The target is the 2-O-methyltransferase NoeI.

Target sequence: MPIKFASETKTMNLLAGWKHNFFDAHRLYAQWEQTHLKKVFDRFDVDCVFDIGANQGQYAEMLRRRVGYKGWIFSFEPNPRDAAILRQRARNDSKWTVSEIAISDQDGSATFNVMRASQFSSLSAPSQADTKLFEQMNRVEKVVTVQTWTLSTALSRLRLQQNFSRPFLKMDTQGYDVNIVRGSPQAVREFIGLQSELSVAKLYADAMDFRQAITEYERHGFTLSAFVPNNSGHFPRLIETDCIMVRSDLVG

Starting minibinder: MRIEDMTNEQLAEAIEAALDAKEAIAAIVEVEGEDLTDEQSDELNDTTAFLDSLITRLAYQLKVQARQ

Predicted starting complex, target first:
Amino acid sequence: MPIKFASETKTMNLLAGWKHNFFDAHRLYAQWEQTHLKKVFDRFDVDCVFDIGANQGQYAEMLRRRVGYKGWIFSFEPNPRDAAILRQRARNDSKWTVSEIAISDQDGSATFNVMRASQFSSLSAPSQADTKLFEQMNRVEKVVTVQTWTLSTALSRLRLQQNFSRPFLKMDTQGYDVNIVRGSPQAVREFIGLQSELSVAKLYADAMDFRQAITEYERHGFTLSAFVPNNSGHFPRLIETDCIMVRSDLVG
Amino acid sequence: MRIEDMTNEQLAEAIEAALDAKEAIAAIVEVEGEDLTDEQSDELNDTTAFLDSLITRLAYQLKVQARQ
Repeated sequence: MPIKFASETKTMNLLAGWKHNFFDAHRLYAQWEQTHLKKVFDRFDVDCVFDIGANQGQYAEMLRRRVGYKGWIFSFEPNPRDAAILRQRARNDSKWTVSEIAISDQDGSATFNVMRASQFSSLSAPSQADTKLFEQMNRVEKVVTVQTWTLSTALSRLRLQQNFSRPFLKMDTQGYDVNIVRGSPQAVREFIGLQSELSVAKLYADAMDFRQAITEYERHGFTLSAFVPNNSGHFPRLIETDCIMVRSDLVG
Repeated sequence: MRIEDMTNEQLAEAIEAALDAKEAIAAIVEVEGEDLTDEQSDELNDTTAFLDSLITRLAYQLKVQARQ
């Protein structure tokens, strides 16, 4: 089904042209990601995926349908609208669970800023300068109170419910990924590997430098396995990329 | 016209249109979820990814132009 916009404007013509440029690269990068994840999951017998910041379940669906991954998926998504769609997508998969919980550096509760541009919803409030500049996408539509768990708590709780021993950590928490790792340094070392989105050309001034993020993961015992390019339509800039990292002691 | 040639007003308008499209897709997924084929679901996921990427690019351009 093609995209339809409410009006025939100059903006719609721009979007159509940009769509062509996007999809040539997007499918190539997706195939690279899927192939690499399959190799990692097969090589290290990954039996559980922690899907942090699961959004509407796109990563989990890709694992099932493109990677052929059949083990446990534990998705965590604090945004109620996204979590509702996520539950619907997971409802017929007996090894895919959904928690409306934000994974954080502390257990408890926190305010979560639900923004119109959902990819920017986070536990952190945007800076005042950035808020004014990006008003149309940084509009906080509502603030909800969400339960928070550390990664350590999530790991402990889920092990009471299910048997798994070789977990993989996917994080997509809009600049909070390193905080999660810092908050649970012993728990994170139980993971075979991780995947995290890196800000290469920072949109927000207080985002962590991608070099610092990689260094932080290395301090926690991981080594870089791949970059997944995320610059479809951004040429010639690289604005964002995922890294896939594996525990250093598993790589000969 | 390239994104770097757009005015701040044009960038904001494009971001708004892209957000409207994302909301329309989310509504389709909410209503039609189980009835979507794998191909239809993949198409909607790809379109959402396209819109997310475009919004990020437009926002980056707006940031660049604000500092000039």

All structures and binding effects described here, however plausible, are computed predictions rather than measurements.

Step 1 makes the mutation A59K in the binder, and predicted binding is about unchanged. On the binder's second helix, A59 rests against target F134, M137 and L203. Lysine keeps F134, trades the others for target F120 and hydrogen-bonds to target N138. The gains and losses seem to cancel, and the starting sequence remains the working design.

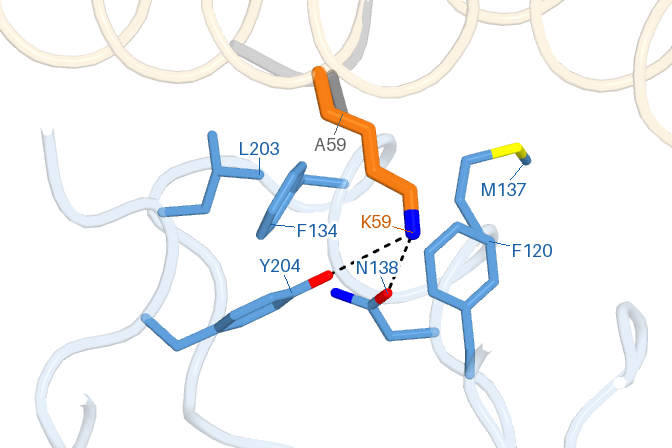
A59K, with the old side chain in gray, the new one in orange, and target residues including F120, F134 and N138 in blue. In every panel, a dashed line is a polar contact in that particular model; a bond that most other predictions lack is treated as absent in the text.

In step 2 the binder undergoes F50Y, and its complex is expected to form about as readily. Either ring, projecting from the second helix, lies against target W18, K19 and F22, although tyrosine loses target F23. The added hydroxyl appears to offer little here, so F50 stays.

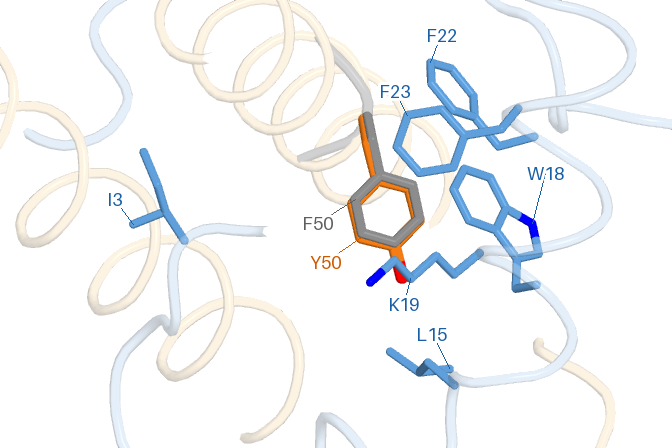
F50Y beside target W18, K19, F22 and F23.

Step 3, E13Q/I15W/D38H, hardly alters the predicted association relative to the working design. Binder position 13 has no lasting contact in either form, tryptophan meets target M137 as isoleucine does, and histidine takes over from aspartate against target R65. The unchanged partners fit the even result, and none of these mutations is kept.

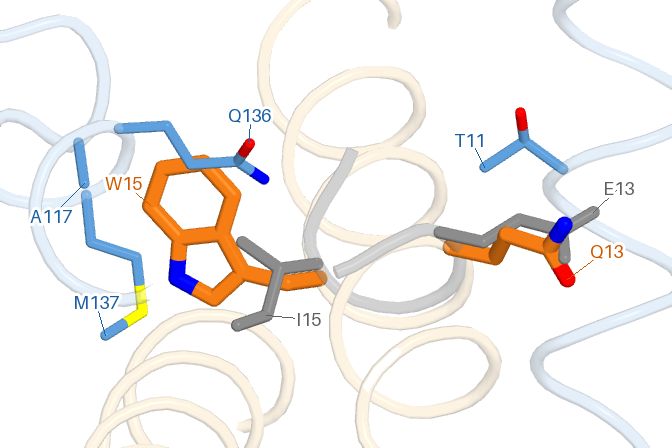
I15W and E13Q, with target T11, Q136 and M137.

In step 4, the A26T variant ranks far higher for predicted binding than the working design. On the first helix, alanine only grazes target Q56 and I85, whereas threonine hydrogen-bonds to Q56 and leans on target R81. Nearby, binder E23 moves its salt bridge from target R116 to R81, and binder E30 also settles against R81. The larger, branched side chain probably fills space that alanine leaves open and may help organize its neighbors. A26T joins the working design.

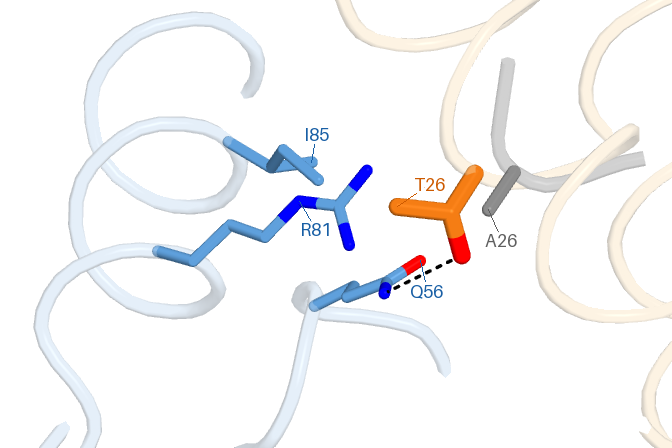
A26T among target Q56, R81 and I85.

Carrying N45Y/A49F/A66K in step 5, the binder forms a modelled interaction far weaker than the working design's. Binder N45, on the second helix, hydrogen-bonds to target E61 and R89; tyrosine touches R89 but makes neither bond. Binder S41 and T26 lose hydrogen bonds too. The new F49 reaches target H26 and N230, and K66 meets target L133. Disruption of the polar network is a likely cause, though no mutation is isolated, and the set is dropped.

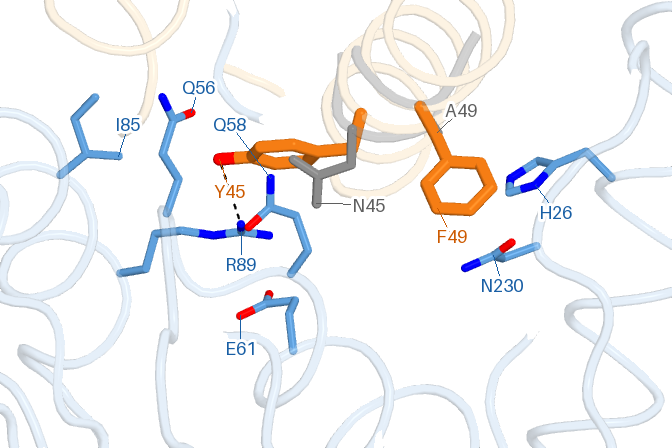
N45Y and A49F, with target H26, Q58, E61 and R89.

For step 6's E13Q/E30Q/Y60L variant, predicted affinity declines sharply. Neutralizing binder E30 removes its salt bridge to target R81, and binder E23 and T26 also let go of that arginine. Late in the second helix, L60 retains tyrosine's contacts with target A201, L203 and I239 but not R237. Binder Q13 only brushes target K10. Losses at either arginine could explain the decline, and the working design stands.

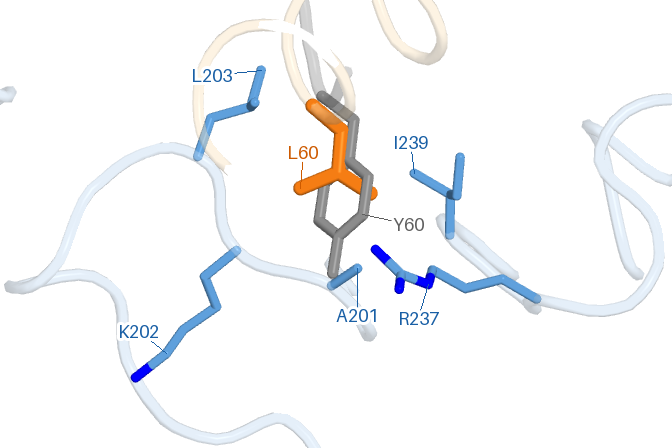
Y60L with target A201, L203, R237 and I239.

With E16D in step 7, computed binding stays much the same. The shorter acid on the first helix preserves the salt bridge to target R116 and adds a hydrogen bond to it through its own backbone. Side-chain length seems to matter little here, and the mutation is not adopted.

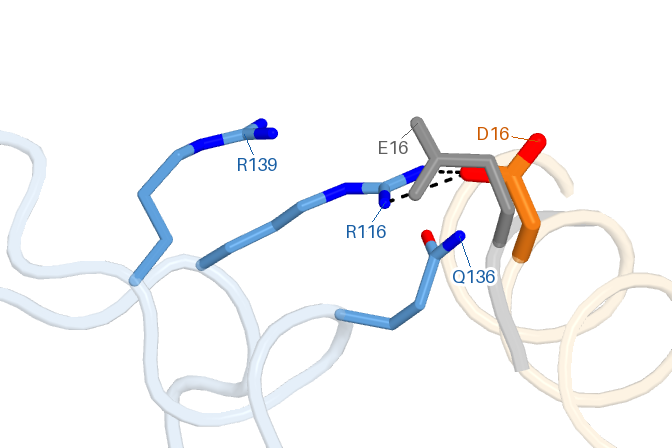
E16D near target R116, Q136 and R139.

If the binder undergoes S41L/T56Y/L62I, as in step 8, its complex is predicted to form far less readily. All three positions lie on the second helix. Leucine cannot make the hydrogen bonds of binder S41 to target E61 and R89. Tyrosine gives up threonine's contact with target H234 for target F120, L203, I239 and E240, and bonds to the target backbone, while binder S53 loses its bond to target S232. Binder I62 sits against target L133 and F134. The added packing apparently fails to repay the lost polar contacts, and the set is discarded.

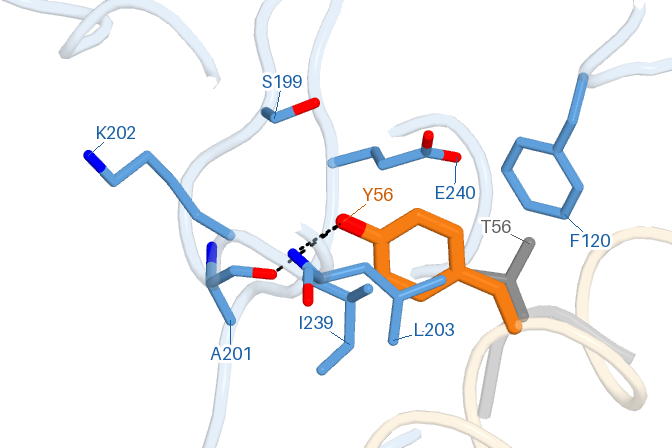
T56Y among target F120, L203, I239 and E240.

Step 9, A17D/T26I/A49F, leaves the modelled association about where the working design has it. Isoleucine exchanges threonine's contacts with target Q56 and R81 for target I85. Binder D17 gains target L14, binder F49 lies on target F22 and H26, and the binder shifts position. The threonine hydrogen bond may therefore be dispensable, or the other mutations may compensate. Nothing is carried forward.

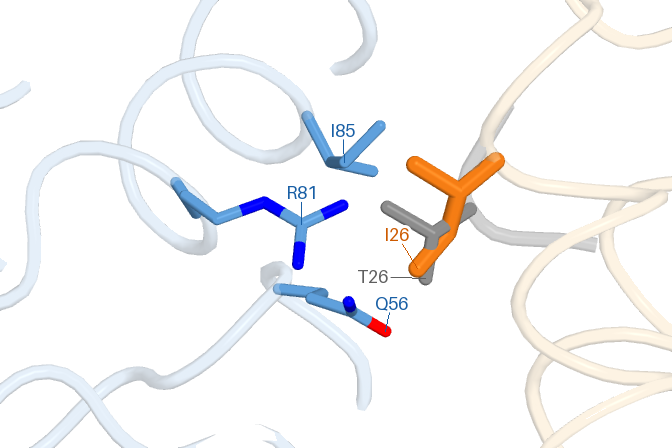
T26I with target Q56, R81 and I85.

Benchmarked against the working design, step 10's E34D/S53D/R57Q ranks about equally for predicted binding. In the loop between the binder's helices, D34 largely withdraws from target Q88 and R91. Binder D53 loses serine's hydrogen bonds to target S232 and H234, but binder Q57 now bonds to H234. The pose moves, bringing binder I3 and E4 onto target G233, which may offset the losses. The working design is unchanged.

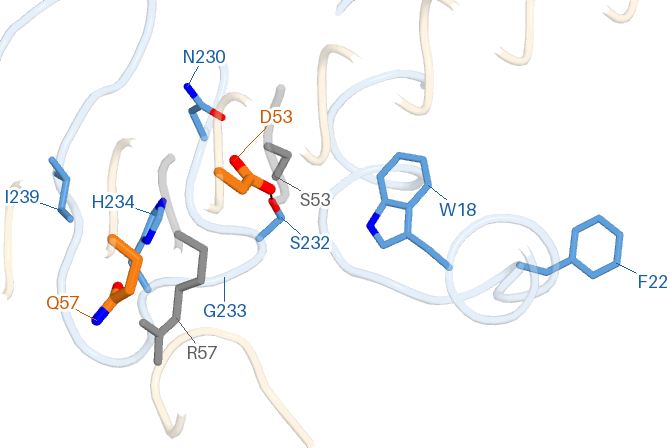
S53D and R57Q near target F22, S232 and H234.

Carrying E16P/A21E/N45D in step 11, the binder forms an interaction predicted to be stronger than the working design's. Proline surrenders the salt bridge to target R116 and rests on target M137. Binder E21 pairs with target K19, where alanine has no stable partner. Binder D45 stays against target Q58 and replaces asparagine's hydrogen bonds to target E61 and R89 with a salt bridge to R89.

The binder also reseats itself: its I3 moves from target W18 to F22 and G233, and its T26 leaves target Q56 and R81. Matching acids to basic target residues plausibly helps, but the credit belongs to the set, and all three mutations enter the working design.

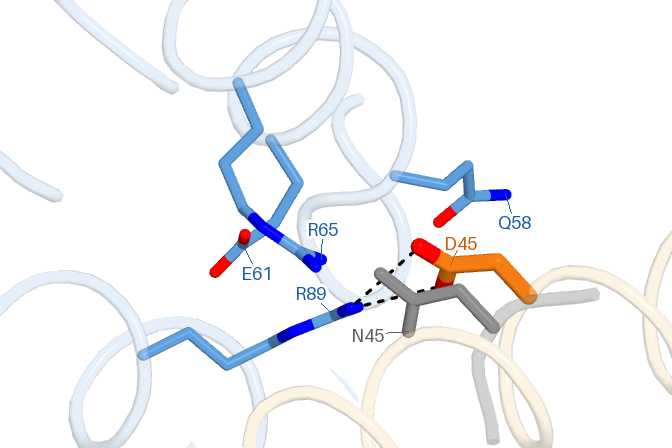
N45D with target Q58, E61, R65 and R89.

For step 12's I3T/D46V/L51N variant, computed affinity falls steeply. Threonine loses the hold of binder I3 on target F22 and G233 and only skims target W18. As the pose changes, binder M1 and E4 lose backbone hydrogen bonds to target N21 and G233. On the second helix, V46 keeps target F23 and adds H26, while N51 loses leucine's faint contact with target Q119. Dislodging the binder's N-terminus may be the main cost, and the set is dropped.

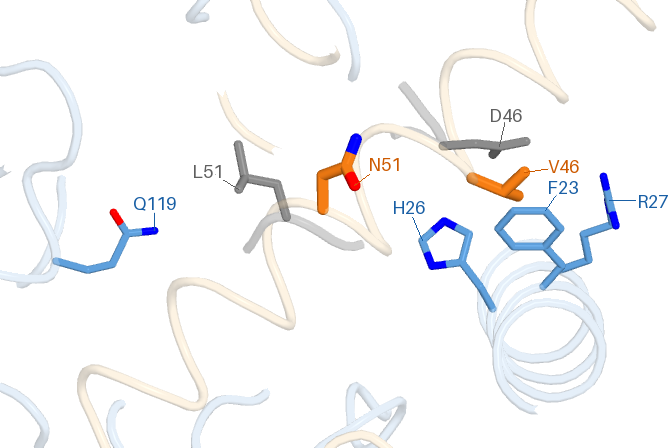
D46V and L51N, with target F23, H26 and Q119.

With F50L/S53V/R57T in step 13, binding is expected to persist about unchanged. Binder L50 still covers target W18, K19 and F22, suggesting that a ring is not essential. Binder V53 keeps target F22 but loses serine's hydrogen bonds, and binder T57 swaps arginine's contact with target H234 for a bond to the backbone of target G233. These mutations are not retained.

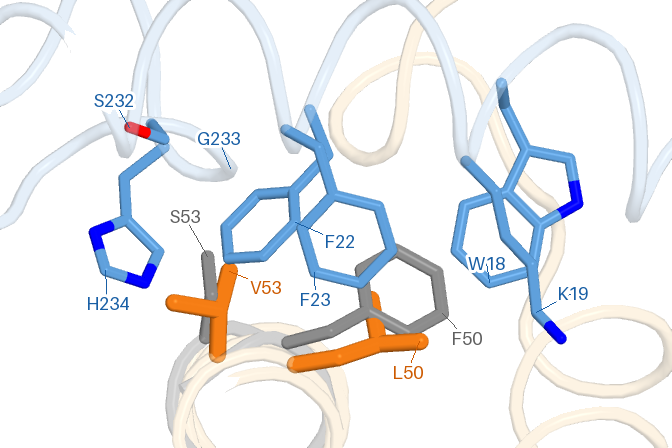
F50L and S53V beside target W18, K19, F22 and H234.

After E34V in step 14, the modelled complex forms about as readily. This loop position loses its backbone hydrogen bond to target Q88, and valine scarcely reaches target R91. Binder D35 also loses its bond to Q88, but the backbone of binder G33 picks up R91. The loop seems able to rearrange at little cost, and E34 stays.

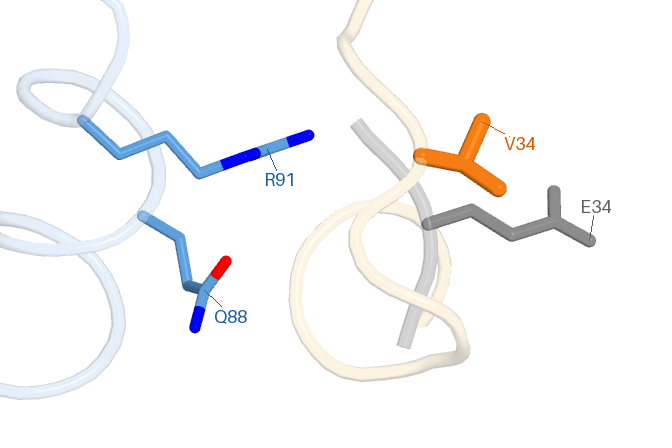
E34V near target Q88 and R91.

Step 15, M6F/I15L/L51Y, weakens the predicted association relative to the working design. In the binder's N-terminal loop, M6 lies on target W18, whereas phenylalanine turns to target T11 and L15. Binder L15 has a looser contact with target M137 than isoleucine does, and binder position 51 remains marginal. The pose shifts, and binder M1 and I3 lose target N21, F22 and G233. This resembles step 12 and again hints that N-terminal placement matters. The set is rejected.

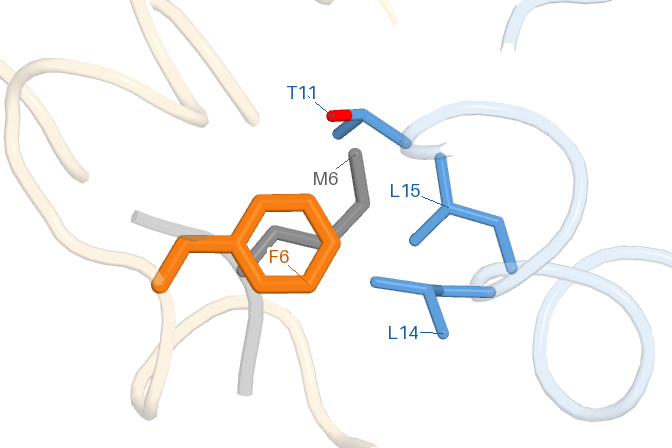
M6F with target T11, L14 and L15, the old binder overlaid on the new pose.

In step 16, the M6S variant ranks about level with the working design for predicted binding. Serine still touches target W18, and binder R2 and I3 gain contacts there, perhaps balancing the hydrogen bonds that binder E4 and S53 lose to target G233 and H234. M6 is kept.

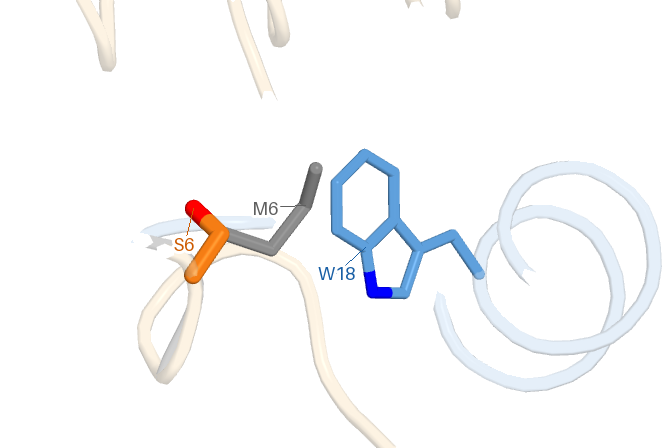
M6S beside target W18.

The best design overall is that of step 11, which carries E16P/A21E/A26T/N45D. It ranks far above the start for predicted binding, and its interface is modelled with confidence.

Final sequence: MRIEDMTNEQLAEAIPAALDEKEAITAIVEVEGEDLTDEQSDELDDTTAFLDSLITRLAYQLKVQARQ

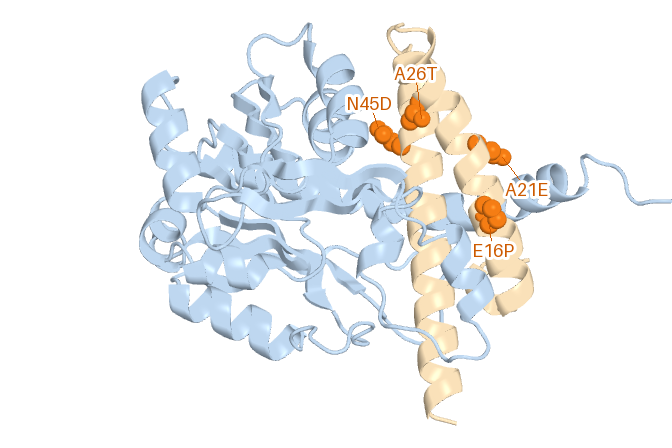
The whole final complex, with the target in pale blue, the binder in pale orange and the side chains of E16P/A21E/A26T/N45D as orange spheres.

The predictions favor a binder that meets this target's basic residues with acids. In the final model, binder D20 and E23 pair with target R116, E21 with target K19, E30 with target R81, D35 with target R91, D42 with target R65 and R66, and D45 with target R89. The clearest single preference is threonine over alanine at binder position 26. It ends up against target I85, so modest branched bulk may matter more than its hydrogen bond.

The models also favor nonpolar packing. Binder position 50 suits a sizeable hydrophobic side chain against target W18 and F22, while binder Y60 spans target A201, L203, R237 and I239. At the binder's N-terminus, I3 lies on target F22 and G233. Binder positions 6, 16, 34 and 59 each accept the single mutation tried without clear gain or loss.

The changes to avoid are less certain, because every predicted loss comes from combined mutations. The main suspects are bulky replacements for the small polar residues at binder positions 41 and 45, a large ring at 56, removal of the charge at 30 or the ring at 60, and mutations that pull the binder's N-terminus away from target F22 and G233.